Researcher: The target is an ATP-binding protein from Streptomyces, possibly a single domain of it, with this sequence: MTAQTIATRDEGELLLQSRFHAAVLARVRIEVDLHASMTTLTEQRRAHFVLAAHEVMCNAVRHGGGEGTLRLYRSADGVCCQVTDEGPGLSEDMIPRTLPSPDVSNGRGLWLVRELTDRLEIARHAAGTSITFAMGLDAA

The starting binder is a nanobody: QVQLQESGGGLVQAGGSLRLSCAVSGIIVSDANMYWYRQAPGKQRELVAIIWWGDLTFYADSAKGRFTISRDNTKNTVYLQMDNLKPEDTAVYYCNAELDGIDYWGQGTQVTVSS

Co-folded model of the target and the binder:
């Protein structure tokens, strides 16, 4: 049995766990938006967080065997989303370090997540990839 | 089945304006993420602008303040208004739609800005 998870317990309270595939992406992002709306994120940063969740889920659908699991966490300091898939994997050296030439096959989604959120981390497992992104909460 | 057709390109003097259109059939543009890209000869394709569901927009630095992306849901059409055009804006402009992880592309329209 392969170890799939490197979810951190420091990300806070689990608010949402949802299995997804292409047909349910809109429903899952509505659920993410609902939970994000209960935080102090500004409307713009909330929208960016939801868009980041969408892009990471699309990445899992395209590269992760067509499905994945989204977990949403909340702490006093922020909100965090982790997407896990069982695809061929994505190494840390595949994260764009500079502004790449955008391309729909590679790089665009993750480049946008890095542009739109406060933190982006990729962890590789024996049987898949976990992508974690986060936003710090805005002052009330 | 899904088709994207760009139009509105052409030759324009520097400082001028053009409005590009992307007529879409087979999907509803308000449900999709809609993009404009461009590609100059010998260069990689680059992002210009995005309009997401709910009319949230994003602009590449090269486009900010000069270009405006919009849509008309009754015509199922996305637009790119390009003002204060510069010779470096010369490129083939492509419309792209993403719906549920699937990308659809138009054939492109040429924009040429002369000095």
């Amino acid at each position: 049995m392969t170890a799939q998870t490197i979810a951190t317990r420091d990300e806070g309270e689990l608010l949402l766990q949802s299995r997804f595939h292409a047909a349910v992406l809109a429903r899952v992002r509505i659920e993410v938006d609902l939970h994000a709306s209960m935080t102090t994120l500004t409307e713009q940063r909330r929208a960016h967080f939801v868009l980041a969740a969408h892009e990471v889920m699309c990445n899992a659908v395209r590269h992760g065997g067509g499905e994945g699991t989204l977990r949403l966490y909340r702490s006093a300091d922020g909100v965090c989303c982790q997407v896990t898939d069982e695809g061929p994997g994505l190494s840390e050296d595949m994260i764009p370090r500079t502004l790449p030439s955008p391309d729909v096959s590679n790089g665009r989604g993750l480049w946008l997540v890095r542009e739109l959120t406060d933190r982006l981390e990729i962890a590789r497992h024996a049987a898949g990839t976990s992508i974690t992104f986060a936003m710090g909460l805005d002052a009330a | 089945q899904v088709q994207l057709q760009e139009s509105g390109g052409g030759l324009v003097q520097a400082g001028g304006s053009l409005r590009l259109s992307c007529a879409v059939s087979g999907i509803i543009v308000s449900d999709a993420n809609m993009y404009w890209y461009r590609q100059a000869p010998g260069k990689q394709r680059e992002l210009v602008a995005i309009i997401w569901w709910g009319d949230l927009t994003f602009y590449a630095d090269s486009a900010k303040g000069r270009f405006t992306i919009s849509r008309d849901n009754t015509k199922n059409t996305v637009y790119l208004q390009m003002d204060n055009l510069k010779p470096e804006d010369t490129a083939v402009y492509y419309c792209n739609a993403e719906l549920d992880g699937i990308d659809y592309w138009g054939q492109g329209t040429q924009v040429t800005v002369s000095s």

Where do they meet?

Modeller: The site is mostly helical. The target offers nonpolar side chains such as L51, W111 and L112 alongside a polar, charged set made up of H54, E55, R62 and R108. Every structure and binding effect discussed here is computed, and none is measured. Numbering is sequential along each chain, without an antibody scheme. Each round mutates the parent, meaning the best binder so far, and is judged against it.

Researcher: What does G101Y do in CDR3?

Modeller: It ranks about level with the parent and is not kept. Glycine only grazes the target's C58 and R62, whereas tyrosine lies against A22, C58, V61 and R62 and makes a backbone hydrogen bond to R62. The contacts do not explain why this added coverage brings no gain.

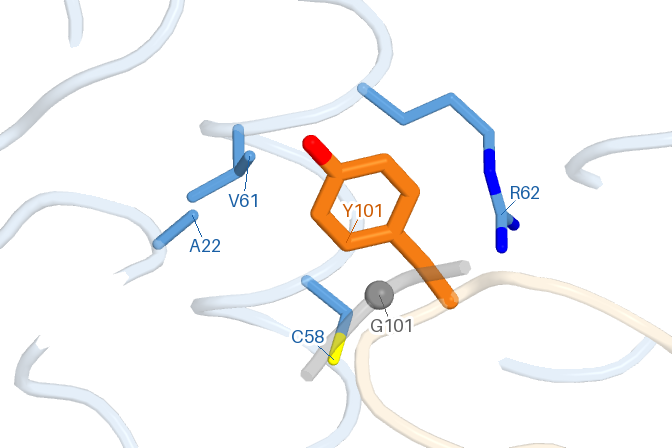
G101Y is shown with the old residue in gray, the new one in orange, and target residues A22, C58, V61 and R62 in blue. In every panel, a dashed line is a polar contact in that particular model; a bond that most other predictions lack is treated as absent in the text.

Researcher: And F58M, in CDR2?

Modeller: It is predicted to be harmless but no help, so F58 stays. The phenylalanine ring rests on the target's W111, while methionine reaches L112 and L116 instead. One hydrophobic contact seems to be traded for another of similar worth.

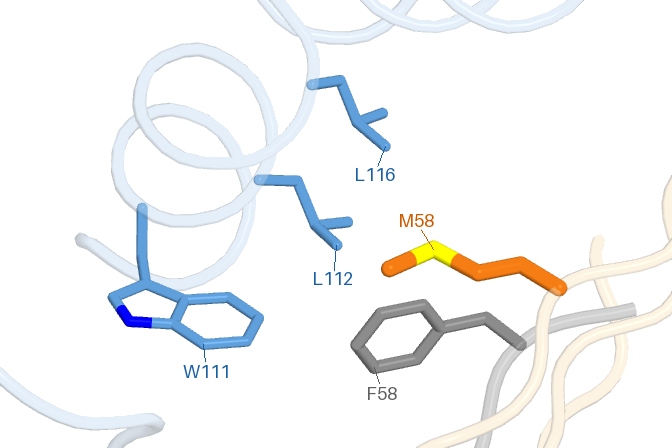
F58M is shown with target residues W111, L112 and L116.

Researcher: How does G54N, also in CDR2, fare?

Modeller: It ranks higher and becomes the parent. Glycine has no lasting contact with the target, and asparagine only brushes the target's A47 and L51. Nearby, however, binder W52 gains a hydrogen bond to target E55, and binder W53 now meets target V50. The benefit may be indirect, with asparagine settling the loop so that its neighbors fit better.

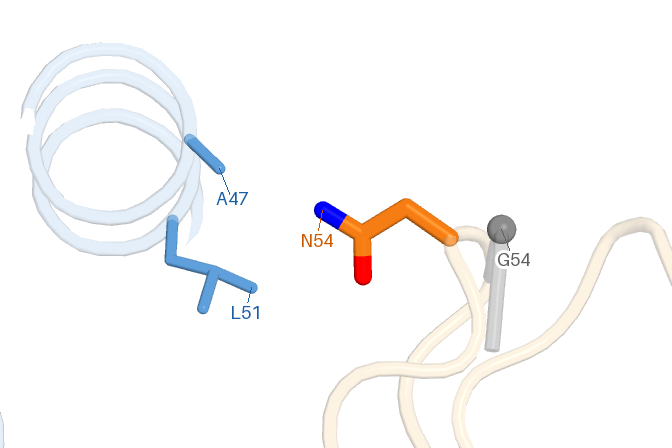
G54N is shown with target residues A47 and L51.

Researcher: What about D100N in CDR3?

Modeller: The predicted effect is neutral, and D100 remains. Aspartate sits against the target's A23 and hydrogen bonds to the backbone of L25 and A26, while asparagine simply rests against A22. Those hydrogen bonds apparently add little overall, perhaps because a carboxylate must shed water to make them.

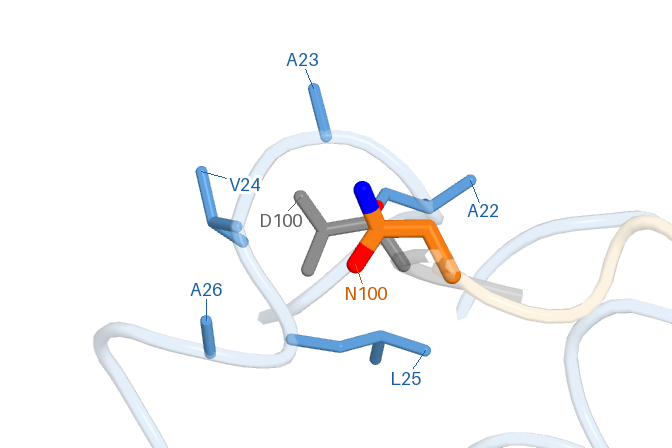
D100N is shown with target residues A22, A23, L25 and A26.

Researcher: And the same exchange further along CDR3, D103N?

Modeller: That is disfavored by the calculation and dropped. Aspartate forms salt bridges with the target's R62 and R108, whereas asparagine manages only a hydrogen bond to R108. The side chains are nearly the same size, which suggests that the negative charge is what suits these arginines.

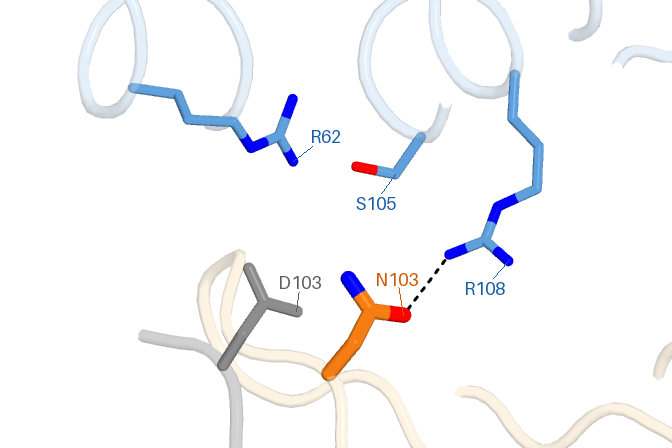
D103N is shown with target residues R62, S105 and R108.

Researcher: What happens with G101A in CDR3?

Modeller: The predicted effect is positive, so the parent now carries G54N+G101A. Glycine makes only glancing contact with the target's L25, C58, V61 and R62. Alanine nestles against C58 and V61, and its backbone hydrogen bonds to R62. A methyl group plausibly fills a small nonpolar space while restraining the loop. Tyrosine makes these contacts too, without benefit in the earlier parent, so its bulk may carry an offsetting cost.

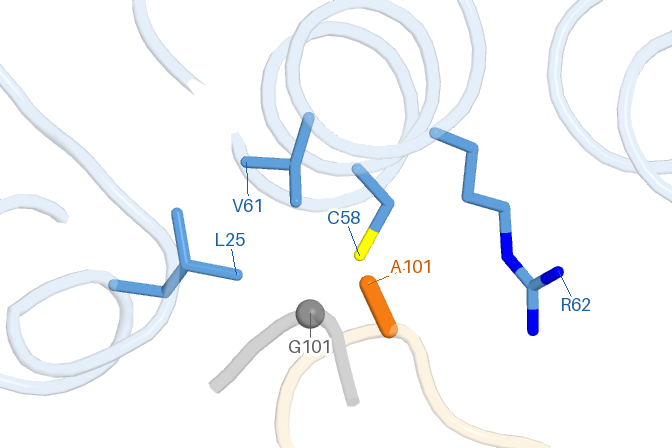
G101A is shown with target residues L25, C58, V61 and R62.

Researcher: How about I50T, at the start of CDR2?

Modeller: It is predicted to destabilize the complex, and I50 stays. Isoleucine leans on the target's L112, but the smaller, more polar threonine holds no consistent contact. Losing that hydrophobic pairing is the likely cost.

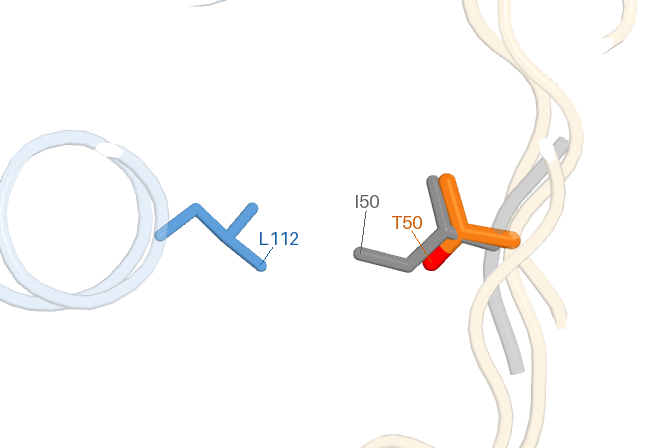
I50T is shown with target residue L112.

Researcher: What does N54M do in CDR2?

Modeller: It ranks lower, so asparagine is retained. Methionine gives up the light contact with the target's A47 and L51. Binder W52 also loses its hydrogen bond to target E55 and its contact with L112, and binder L56 leaves target L51. A new hydrogen bond from binder Y35 to target E55 evidently does not compensate. Again, position 54 seems to act through its neighbors.

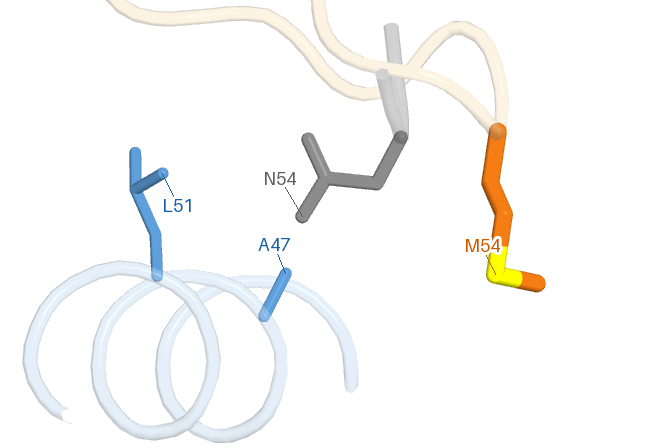
N54M is shown with target residues A47 and L51.

Researcher: And A101D in CDR3?

Modeller: The predicted effect is strongly negative, and A101 stays. Aspartate gains a salt bridge with the target's R62 but abandons alanine's fit against C58 and V61. Binder E98 picks up a salt bridge to target R108, yet also comes close to the like-charged target E55. Meanwhile, binder N33 and W52 lose their hydrogen bonds to target H54 and E55 respectively, and binder W53 parts from target L51. A charge in this small nonpolar space appears to unsettle much of the interface.

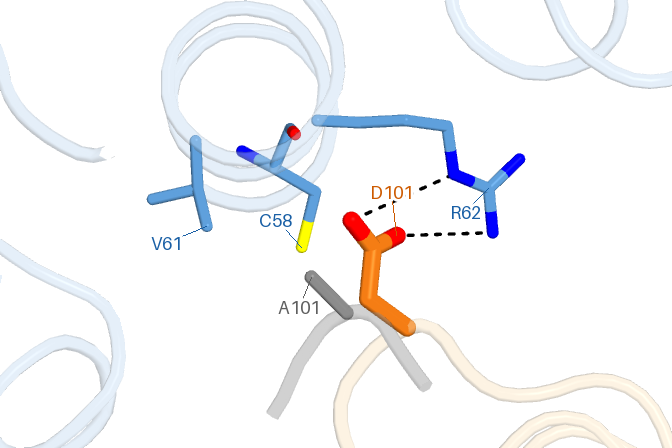
A101D is shown with target residues C58, V61 and R62.

Researcher: What is the result for W52L in CDR2?

Modeller: It ranks far lower and is discarded. Tryptophan touches the target's L51 and L112 and hydrogen bonds to E55, while leucine keeps only L51. Binder F58 shifts from target W111 to L116, and binder L56 loses target L51, although the framework's Y37 and W105 gain contact with target V104. Leucine's side chain cannot hydrogen bond, so losing the bond to E55 without a replacement may be part of the penalty.

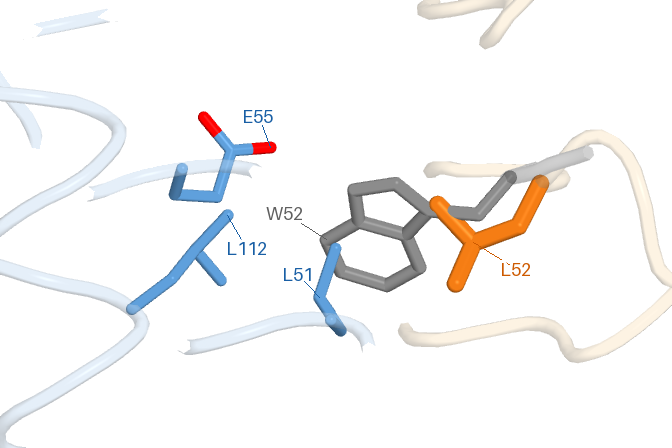
W52L is shown with target residues L51, E55 and L112.

Researcher: How does I102V in CDR3 compare?

Modeller: The calculation has no real preference, so the parent is unchanged. Neither side chain engages the target consistently, which probably explains the tolerance. Binder L56 loses contact with target L51 at no evident cost.

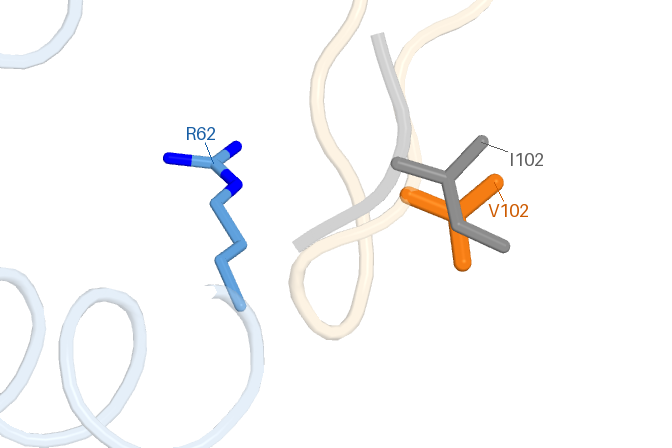
I102V is shown with target residue R62.

Researcher: What about I50Y in CDR2?

Modeller: It is predicted to be very harmful and is not adopted. Like isoleucine, tyrosine contacts the target's L112. However, binder W52 loses both L112 and its hydrogen bond to target E55, and binder W53 loses target L51. The larger ring probably crowds its neighbors. Taken with threonine, this suggests that position 50 needs a nonpolar side chain of about isoleucine's size.

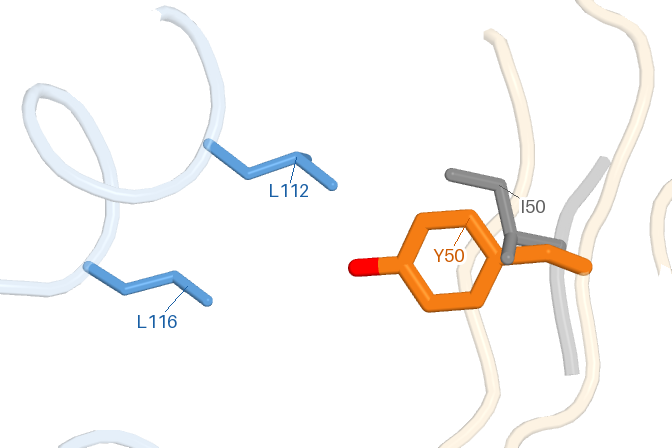
I50Y is shown with target residues L112 and L116.

Researcher: And D103A in CDR3?

Modeller: The predicted effect is negative, so D103 is kept. The salt bridges to the target's R62 and R108 vanish, and alanine offers no stable contact in their place. As with asparagine, the missing charge looks responsible.

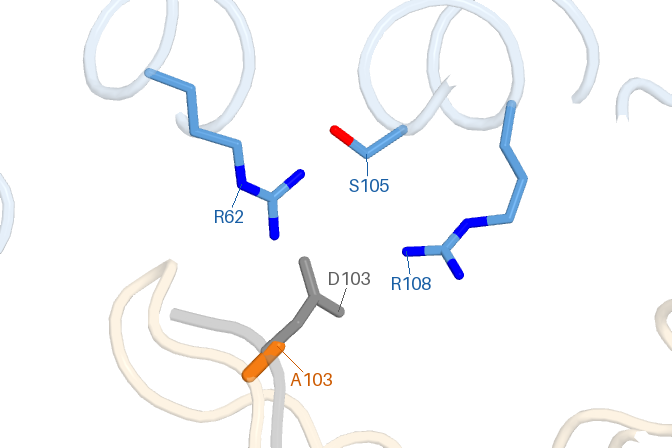
D103A is shown with target residues R62, S105 and R108.

Researcher: What does A101S do in the same loop?

Modeller: The calculation disfavors it, leaving alanine in place. Serine preserves the contact with target V61 and the backbone hydrogen bond to R62, but no longer sits against C58. Even a small hydroxyl group seems less suited to this spot than a plain methyl.

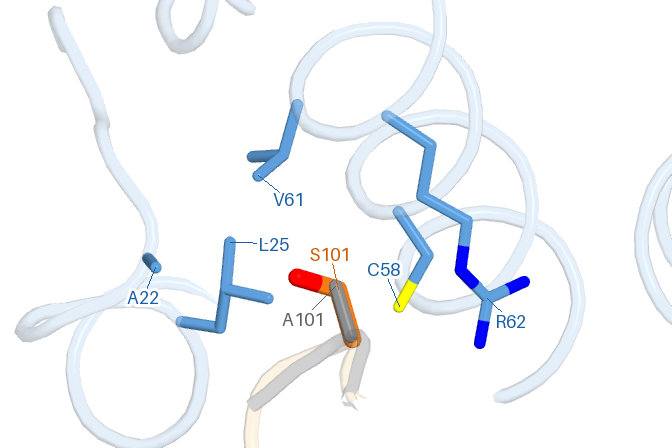
A101S is shown with target residues A22, L25, C58, V61 and R62.

Researcher: How does W52S in CDR2 fare?

Modeller: It is predicted to stabilize the complex, and joins G54N+G101A in the parent. Serine keeps contact with the target's L51 but gives up tryptophan's contact with L112 and hydrogen bond to E55. Around it, binder N33 switches its hydrogen bond from target H54 to E55, binder N54 bonds to the backbone of target A47, and binder F58 reaches target L51. A small side chain may allow a rearrangement that leucine does not, including a replacement partner for E55.

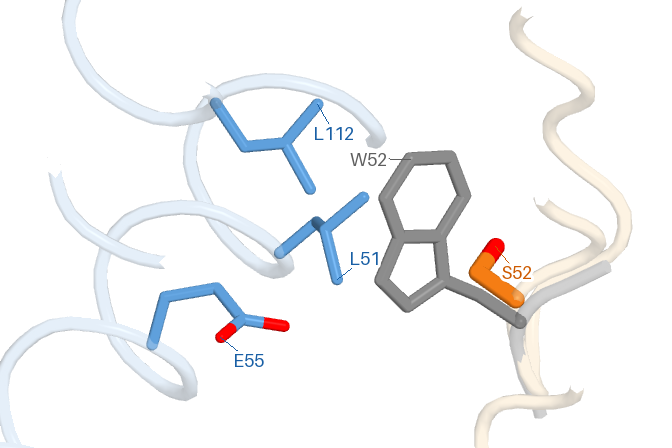
W52S is shown with target residues L51, E55 and L112.

Researcher: What about N33V in CDR1?

Modeller: It ranks lower, and N33 stays. Valine cannot reproduce asparagine's hydrogen bond to the target's E55 and merely skims L51, H54 and E55. Binder W53 also loses target V50. This fits the idea that E55 needs a polar partner nearby.

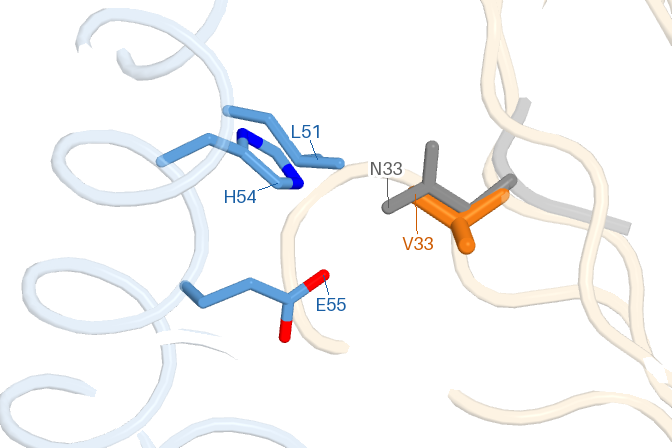
N33V is shown with target residues L51, H54 and E55.

Researcher: And E98D in CDR3?

Modeller: That is predicted to be harmful, so E98 remains. Glutamate hydrogen bonds to the target's H54, despite lying near the negative E55. The shorter aspartate loses that bond and is still close to E55. It gains salt bridges with target R62 and R108, while binder D100 gains contact with target L25 and a salt bridge to R29, and binder A101 meets target R62. The reach to H54 may matter more than these gains, though the contacts alone do not settle it.

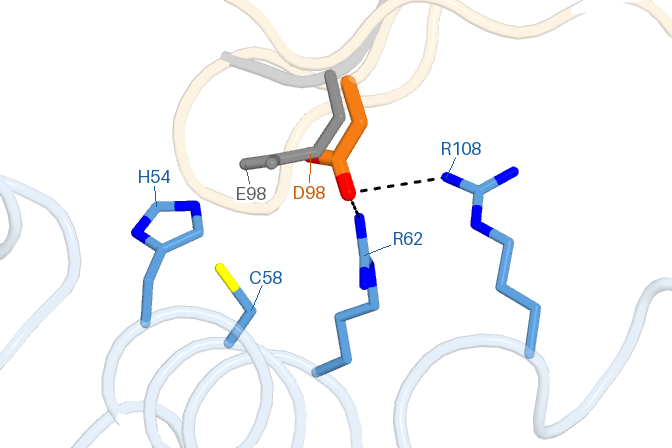
E98D is shown with target residues H54, C58, R62 and R108.

Researcher: What does D100N do in the CDR3 of this parent?

Modeller: It again ranks about the same and is not carried forward. Here aspartate only brushes the target's A22 and L25. Asparagine settles against A22, and binder D31 gains a backbone hydrogen bond to target R29. The charge at position 100 appears dispensable in either parent.

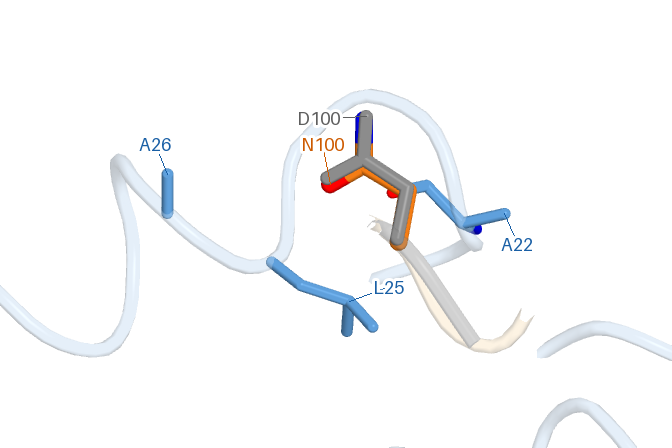
D100N is shown with target residues A22, L25 and A26.

Researcher: Which design is best overall?

Modeller: It is W52S+G54N+G101A, which ranks far higher than the start and has a confidently predicted interface. Its sequence is: QVQLQESGGGLVQAGGSLRLSCAVSGIIVSDANMYWYRQAPGKQRELVAIISWNDLTFYADSAKGRFTISRDNTKNTVYLQMDNLKPEDTAVYYCNAELDAIDYWGQGTQVTVSS

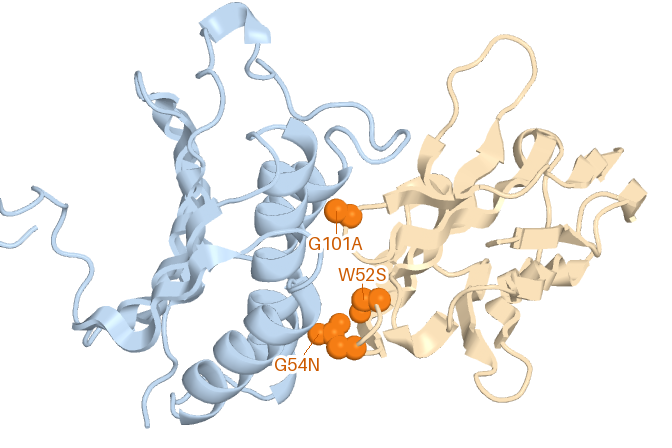
The whole final complex is shown with the target in pale blue, the binder in pale orange, and the side chains changed by W52S+G54N+G101A as orange spheres.

Researcher: So what does this target want from a binder?

Modeller: In CDR3, the predictions favor a negative charge at 103, facing the target's R62 and R108. Binder Y35, Y37 and N96 also hydrogen bond to R108, though no mutation tests them. Position 98 does better with glutamate, which reaches target H54, than with aspartate. Position 101 does best with a small nonpolar side chain against target C58 and V61.

In CDR2, they favor a medium-sized hydrophobic residue at 50 against target L112, serine at 52, and asparagine at 54 beside the backbone of target A47. CDR1 complements these with a hydrogen bond donor at 33 for target E55. Binder W53, L56 and F58 cover the nonpolar surface around target L51. Methionine is tolerated at 58 in the starting design, and conservative changes at 100 and 102 make little difference.

The predictions argue against neutralizing 103, shortening 98, placing serine or aspartate at 101, or putting threonine or tyrosine at 50. They also disfavor the nonpolar replacements tried at 33, 52 and 54. Extra salt bridges are no guarantee of better predicted binding when they come at the expense of close nonpolar fit or the hydrogen bonds to the target's H54 and E55.